The target is a DNRLRE domain-containing protein from Streptomyces.

Target sequence: MTTPPPIVRPGQRLSASIMNQAFLIGRLVFSAYRDAEQQISSNTVGQSADALQWDNVSVDLLGGWSAAQPGRYRPTVSGWYKVTGTVSLQSASGGSPLLRGASWRLNGALPPAATTRPWVGGGGTTYLAFAAPDLPLACNGVGDYLELCPFQNSGSAVPTATGSTRPSIAIYYAGPA

Starting minibinder sequence: SKEEEELNKEFQELLEELTKMGKKQNSLSKKEQKKNSQEAKRMIDKLFKKYGLELEGKLVGVQ

Structure prediction before any mutation:
Amino acid sequence: MTTPPPIVRPGQRLSASIMNQAFLIGRLVFSAYRDAEQQISSNTVGQSADALQWDNVSVDLLGGWSAAQPGRYRPTVSGWYKVTGTVSLQSASGGSPLLRGASWRLNGALPPAATTRPWVGGGGTTYLAFAAPDLPLACNGVGDYLELCPFQNSGSAVPTATGSTRPSIAIYYAGPA
Amino acid sequence: SKEEEELNKEFQELLEELTKMGKKQNSLSKKEQKKNSQEAKRMIDKLFKKYGLELEGKLVGVQ
Repeated sequence: MTTPPPIVRPGQRLSASIMNQAFLIGRLVFSAYRDAEQQISSNTVGQSADALQWDNVSVDLLGGWSAAQPGRYRPTVSGWYKVTGTVSLQSASGGSPLLRGASWRLNGALPPAATTRPWVGGGGTTYLAFAAPDLPLACNGVGDYLELCPFQNSGSAVPTATGSTRPSIAIYYAGPA
Repeated sequence: SKEEEELNKEFQELLEELTKMGKKQNSLSKKEQKKNSQEAKRMIDKLFKKYGLELEGKLVGVQ
């Protein structure tokens, strides 16, 4: 059983956060994409150094994004966040086994079940675009931050795609923890 | 007390209505979003005045 809501008494001082959280449930709080190519280094799991650096922010209700650290989303309301995104990489051959994918990171750490690796055709095929893993992640609303980190293991840097397959992110507030 | 029971019922109803109104924001125009947020603020203010509640912090996202 979840913790019951606190009993409120007449004359009580109540935190605004309770009403803010209620008004945010189910809302799109952050949406962005990357237009310019970004070079993704060769690794077997997404690294913070390769976090997608958002250069076009469409929605930032909570003010959790800053151009000073454009790869980090630091929401200012505590609770669960449903994270979604699209990762894309230009063609590159190489890697044994052939690995391409994406990881979410929370405070630079890799959460459980936060990595996806789609199967990729061999032989230096066309651009690869795929969904990042869809999962809930809890943030404390103060310093916790989220990153979306593509990876590929070709042995060289590989640029992200541009145009209609450019990388994107969308994050929804799912409610208090 | 009876007053506390009524307050807590109304507070739960407020939270439920705020959640419904918030979900609508995803599909509303900017003008409609502003009107929806102003109504949410009005509902909060009305309950707080009725029971003498004091707000700690700022209402963000509600305007």

None of these binders has been made or tested, so every structure and binding effect is a computed prediction.

## Design 1

Binder residue G52, in a loop, only grazes target G11 and Q12. What does G52→K do?

Prediction: The mutation is neutral in the model, and the starting design stays. Lysine remains just as peripheral, so its charge probably has little to act on.

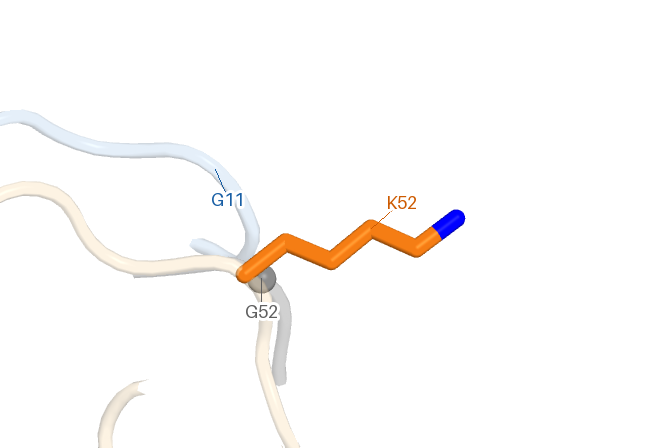
G52→K near target G11, with the old side chain gray, the new one orange and the target blue. These views use one predicted model apiece and draw its polar contacts as dashes; the text counts only contacts that most of the models share.

## Design 2

In the binder's first helix, N8 touches target I7 and V8 and hydrogen-bonds to the V8 backbone, while L18 rests against target M19, A22 and F23. How do N8→D and L18→D fare together?

Prediction: The design is far less likely to bind, by the model, and is dropped. No reliable pose emerges. Burying carboxylates against nonpolar residues is probably costly, though the two effects cannot be separated.

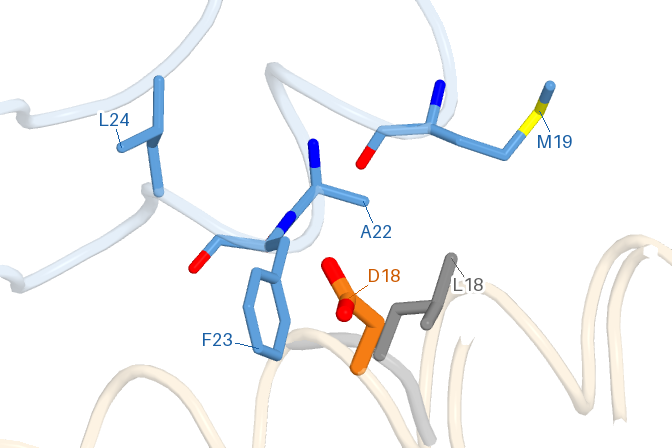
L18→D, overlaid on the earlier pose, beside target M19, A22 and F23.

## Design 3

N26, in the binder's first helix, hydrogen-bonds to the backbone of target G26 and L28. Loop residue V60 touches target N20 and bonds to it through its own backbone. What follows from N26→L with V60→I?

Prediction: Computed binding holds steady, and neither mutation is kept. L26 trades its hydrogen bonds for contact with target L28 and Y172, while I60 keeps N20 and reaches target L62. Gains and losses may cancel.

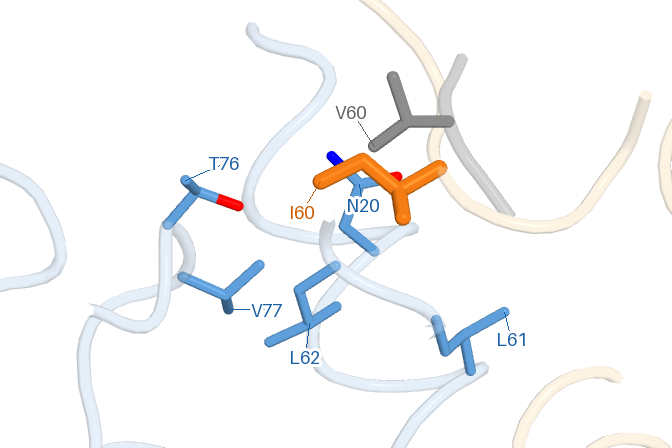
V60→I among target N20, L61, L62 and V77.

## Design 4

L55, on the binder's strand, lies against target A16. What is the effect of L55→Y?

Prediction: The model finds no real difference, so leucine stays. Tyrosine also reaches target M19, and binder E56 forms a salt bridge with target R13, but these additions bring no evident benefit.

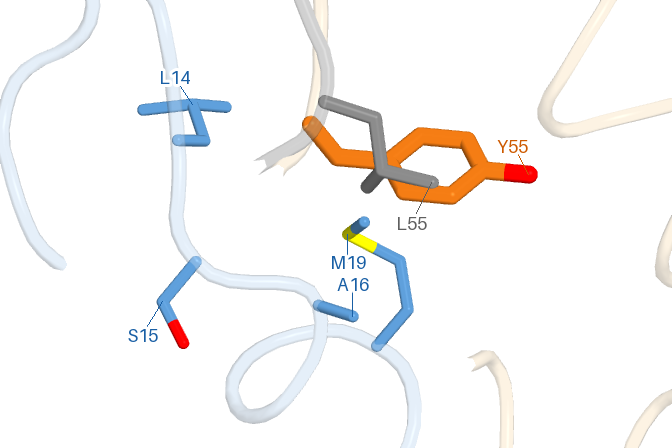
L55→Y beside target A16 and M19.

## Design 5

Just before that strand, binder L53 contacts target Q12. Does L53→I change anything?

Prediction: It is predicted to be neutral and is not kept. Isoleucine meets target L14 instead, perhaps exchanging one modest contact for another.

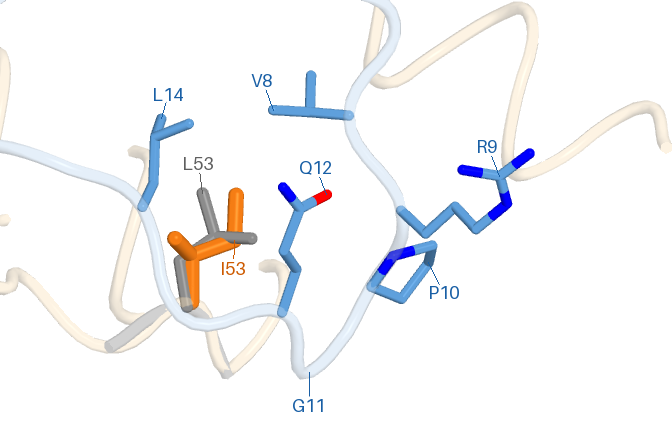
L53→I near target Q12 and L14.

## Design 6

Along the binder's first helix, M21 touches target F23, and K23 touches target I25. What happens with M21→I and K23→E?

Prediction: The design is about as likely to bind, by the model, and is set aside. I21 preserves the nonpolar contact with F23, whereas E23 only brushes I25, suggesting that the lysine's contact is minor.

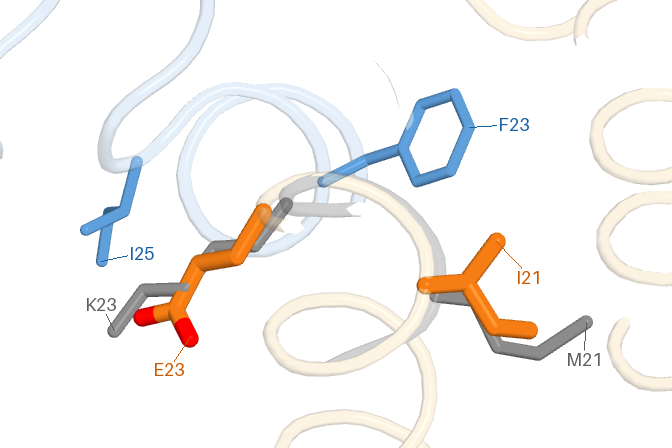
M21→I and K23→E beside target F23 and I25.

## Design 7

Binder G52 sits at the fringe of target G11 and Q12. How does G52→D fare?

Prediction: Computed binding is essentially unchanged, and glycine stays. D52 makes a backbone hydrogen bond with G11 to no clear advantage. This position appears to tolerate either charge.

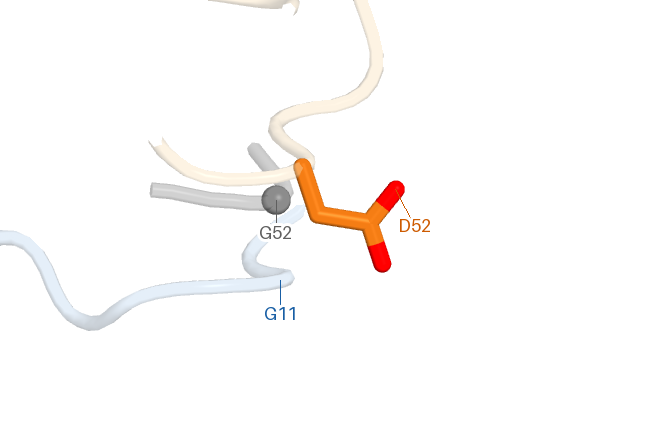
G52→D next to target G11.

## Design 8

Binder L18 covers target M19, A22 and F23, and binder K23 leans on target I25. What do L18→N and K23→N do together?

Prediction: The design is predicted to bind much more weakly and is discarded. N18 touches F23 and hydrogen-bonds to its backbone but loses M19 and A22, while N23 just skims target G26. Binder F11 and L15 also lose target I18. A polar residue at 18 plausibly unsettles this hydrophobic cluster, although K23→N may contribute.

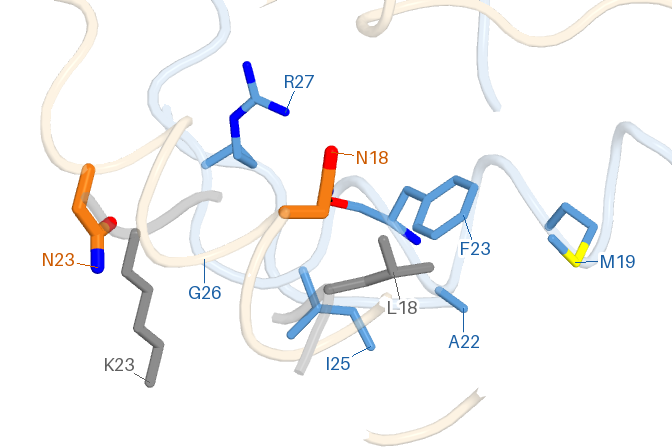
L18→N and K23→N with target M19, A22, F23, I25 and G26.

## Design 9

One helical turn beyond binder L18, which meets target M19, A22 and F23, G22 hardly reaches target F23 and R27. What comes of L18→I with G22→Q?

Prediction: Computed binding goes down, so the pair is dropped. Q22 contacts F23 and hydrogen-bonds to R27, but I18 retains only F23, and binder F11 and L15 again lose target I18. Either isoleucine's branching or the added bulk at 22 could be shifting the helix.

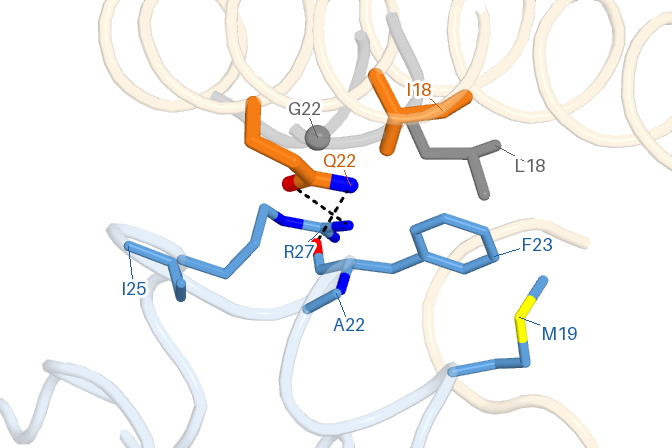
G22→Q and L18→I facing target M19, A22, F23 and R27.

## Design 10

In the binder's last loop, K58 and V60 both make backbone hydrogen bonds to target N20, and V60 also nestles against it. What is the result of K58→E with V60→I?

Prediction: The pair is predicted to be beneficial, and this becomes the best design so far. Both residues keep the same contacts, which leaves the gain unexplained. V60→I brought no gain alongside N26→L, hinting that the charge reversal at 58 matters.

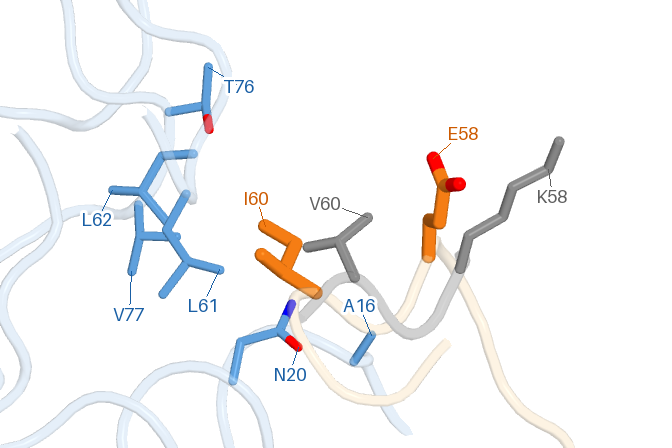
V60→I and K58→E around target A16, N20 and L62.

## Design 11

Q25, late in the binder's first helix, lies against target F23 and R27. What does Q25→M do?

Prediction: This design is predicted to bind more tightly than the best design so far, and M25 is carried forward. Its partners are unchanged, but methionine probably suits the phenyl ring and the arginine's aliphatic stem better than a polar amide does.

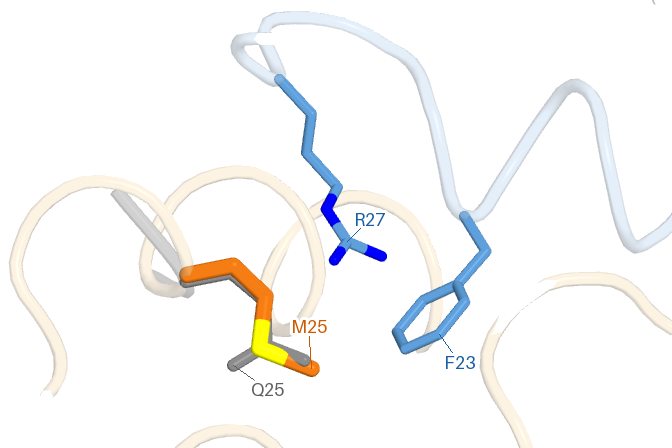
Q25→M beside target F23 and R27.

## Design 12

Binder L18 sits on the target's helix around M19 and F23. On the binder's strand, E54 touches target R13 and pairs with the backbone of target Q12 and L14. How do L18→F and E54→H fare?

Prediction: Together they are deleterious in the model, and neither is kept. Both keep their partners, though binder L59 loses target A16. The larger ring may crowd the helix, or removing a negative charge near R13 may be costly.

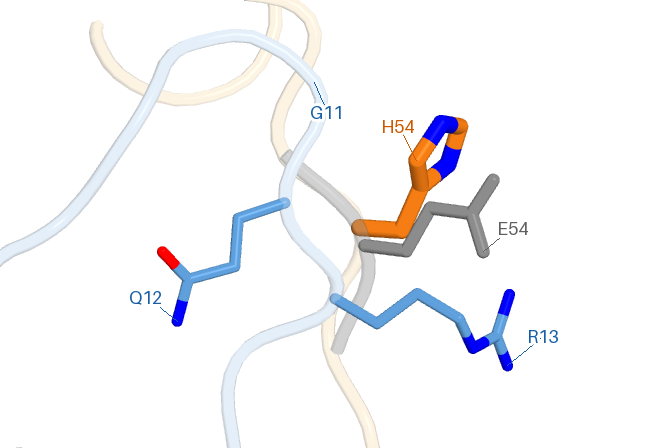
E54→H near target Q12 and R13.

## Design 13

Binder K23 contacts target I25, and binder L59, in the last loop, contacts target A16 and M19. What follows from K23→V with L59→V?

Prediction: The design is less likely to bind, by the model, and is dropped. V23 scarcely reaches I25, while V59 keeps both partners. The shorter side chain at 59 may fill its space less well, or valine may strain the helix at 23.

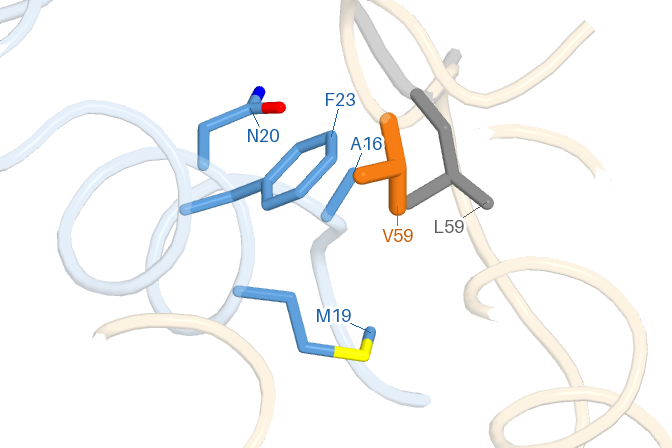
L59→V beside target A16 and M19.

## Design 14

In the binder's second helix, S37 has only glancing contact with target F23, while F48 presses against target L14 and M19. What happens with S37→G and F48→M?

Prediction: Computed binding goes up, and both mutations join the best design so far. G37 stays marginal, and M48 touches only L14, so the contacts offer no clear explanation. Flexible methionine may settle more easily than a ring, but neither mutation is tried alone.

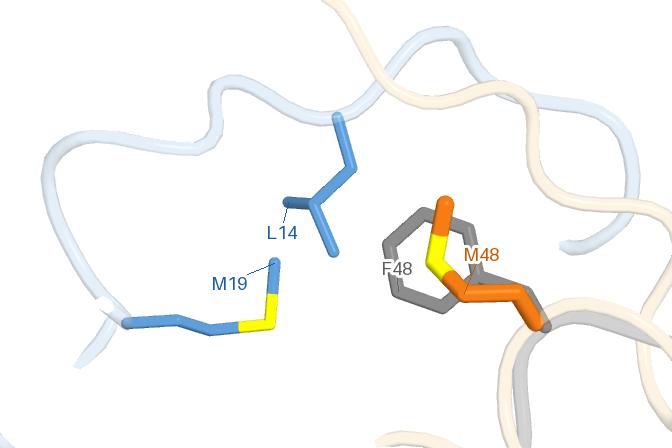
F48→M beside target L14 and M19.

## Design 15

Near the start of the binder's first helix, E3 touches target P10. What is the effect of E3→R?

Prediction: The mutation is predicted to be neutral, and glutamate stays. Arginine touches P10 too, so the contact probably depends on the side chain's carbon stem more than its charge.

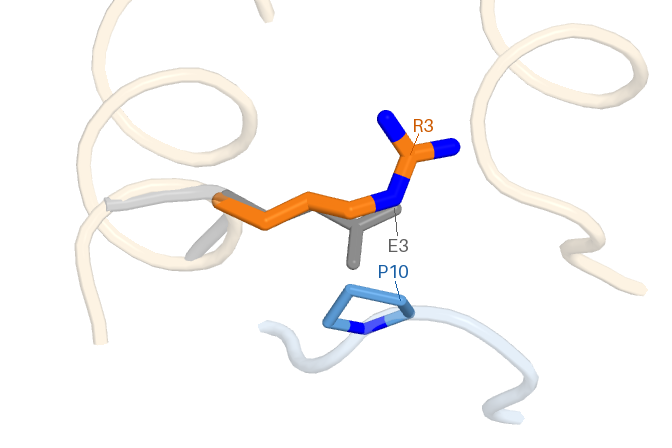
E3→R next to target P10.

## Design 16

Binder I60 now lies against target N20 and L62, with a backbone hydrogen bond to N20. How does I60→Q fare?

Prediction: The design is predicted to bind more weakly, so isoleucine stays. Glutamine holds on to N20 and adds a hydrogen bond to target T76, but loses L62. The new polar bond apparently cannot make up for the lost hydrophobic contact.

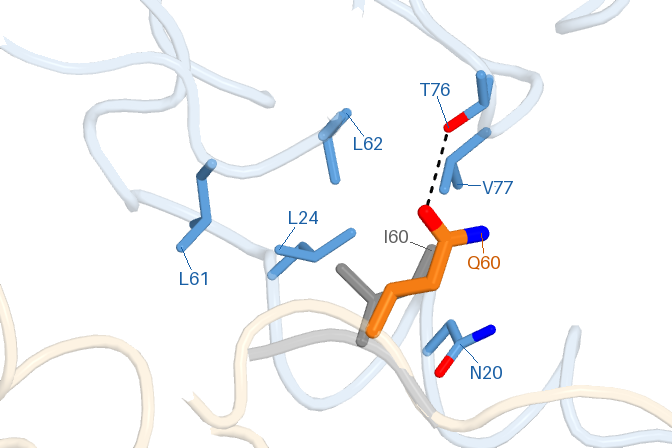
I60→Q among target N20, L62 and T76.

## Design 17

In the binder's first helix, F11 spans target V8, L14, I18 and M19, and L15 meets target I18, M19 and A22. What do F11→L and L15→F do together?

Prediction: Computed binding goes down, and the swap is not kept. F15 retains its partners and adds target P5, but L11 reaches only target P5 and V8. A ring one turn along seems unable to replace the one at 11.

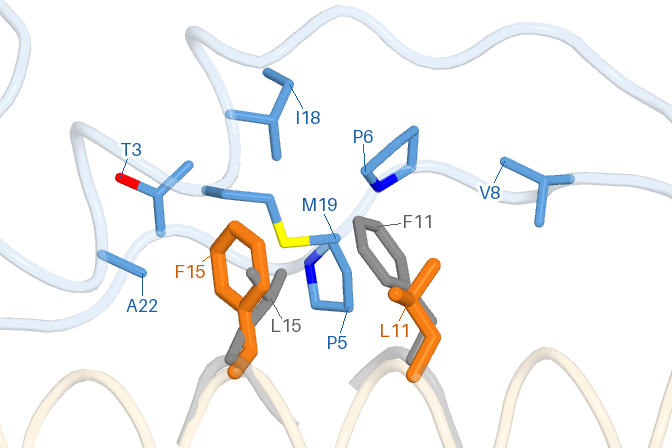
L15→F and F11→L with target P5, V8, I18, M19 and A22.

## Design 18

Binder I60 contacts target N20 and L62 and bonds to N20 through its backbone. What does the reversion I60→V do?

Prediction: It is neutral in the model, and I60 is retained. Valine keeps the same contacts, so either branched hydrophobic residue seems to serve. This points to K58→E as the likelier source of the gain in design 10.

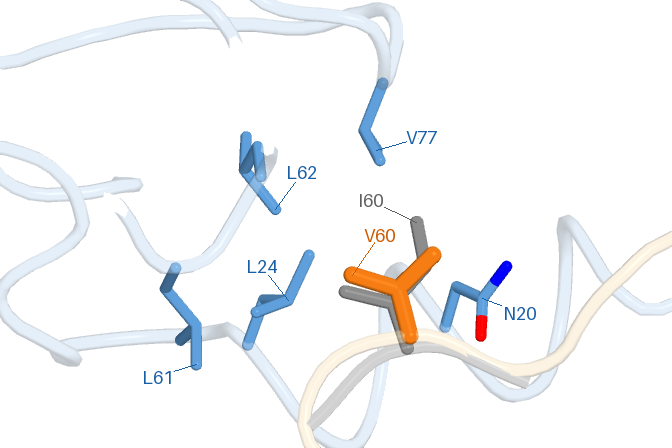
I60→V near target N20 and L62.

## What this target wants

The best design overall is design 14, carrying Q25→M, S37→G, F48→M, K58→E and V60→I. It is far more likely to bind than the starting design, by the model, and its predicted interface is confident.

Final sequence: SKEEEELNKEFQELLEELTKMGKKMNSLSKKEQKKNGQEAKRMIDKLMKKYGLELEGELIGVQ

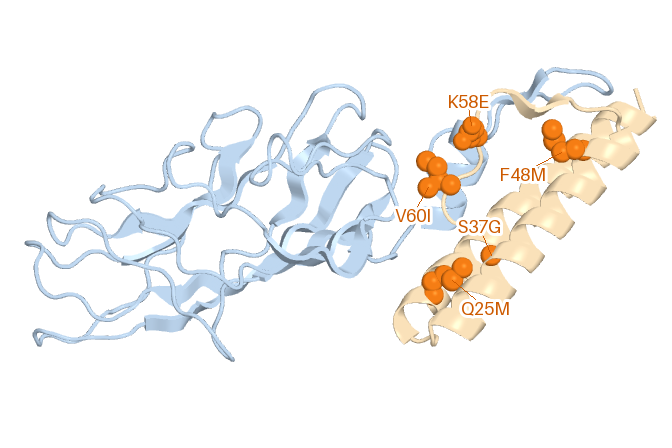
The final complex, with the target pale blue, the binder pale orange and the mutated side chains as orange spheres.

The predictions favor a hydrophobic face covering target V8, L14, I18, M19, A22 and F23. Binder F11, L15 and L18 form its center, supported by I44, M48 and L59. They also favor methionine over glutamine at binder 25, against target F23 and R27, and isoleucine or valine at binder 60, beside target L62.

Backbone hydrogen bonds anchor the modelled complex: binder E54 and E56 pair with target Q12, L14 and A16, and binder E58 and I60 bond to target N20. Glutamate appears preferable to lysine at binder 58, while binder positions 3 and 52 accept either charge.

The predictions argue against glutamine at 60, swapping F11 and L15, and replacing L18, above all with a polar or charged residue, although L18 is only ever changed alongside another mutation. New hydrogen bonds do not appear to compensate for lost hydrophobic packing.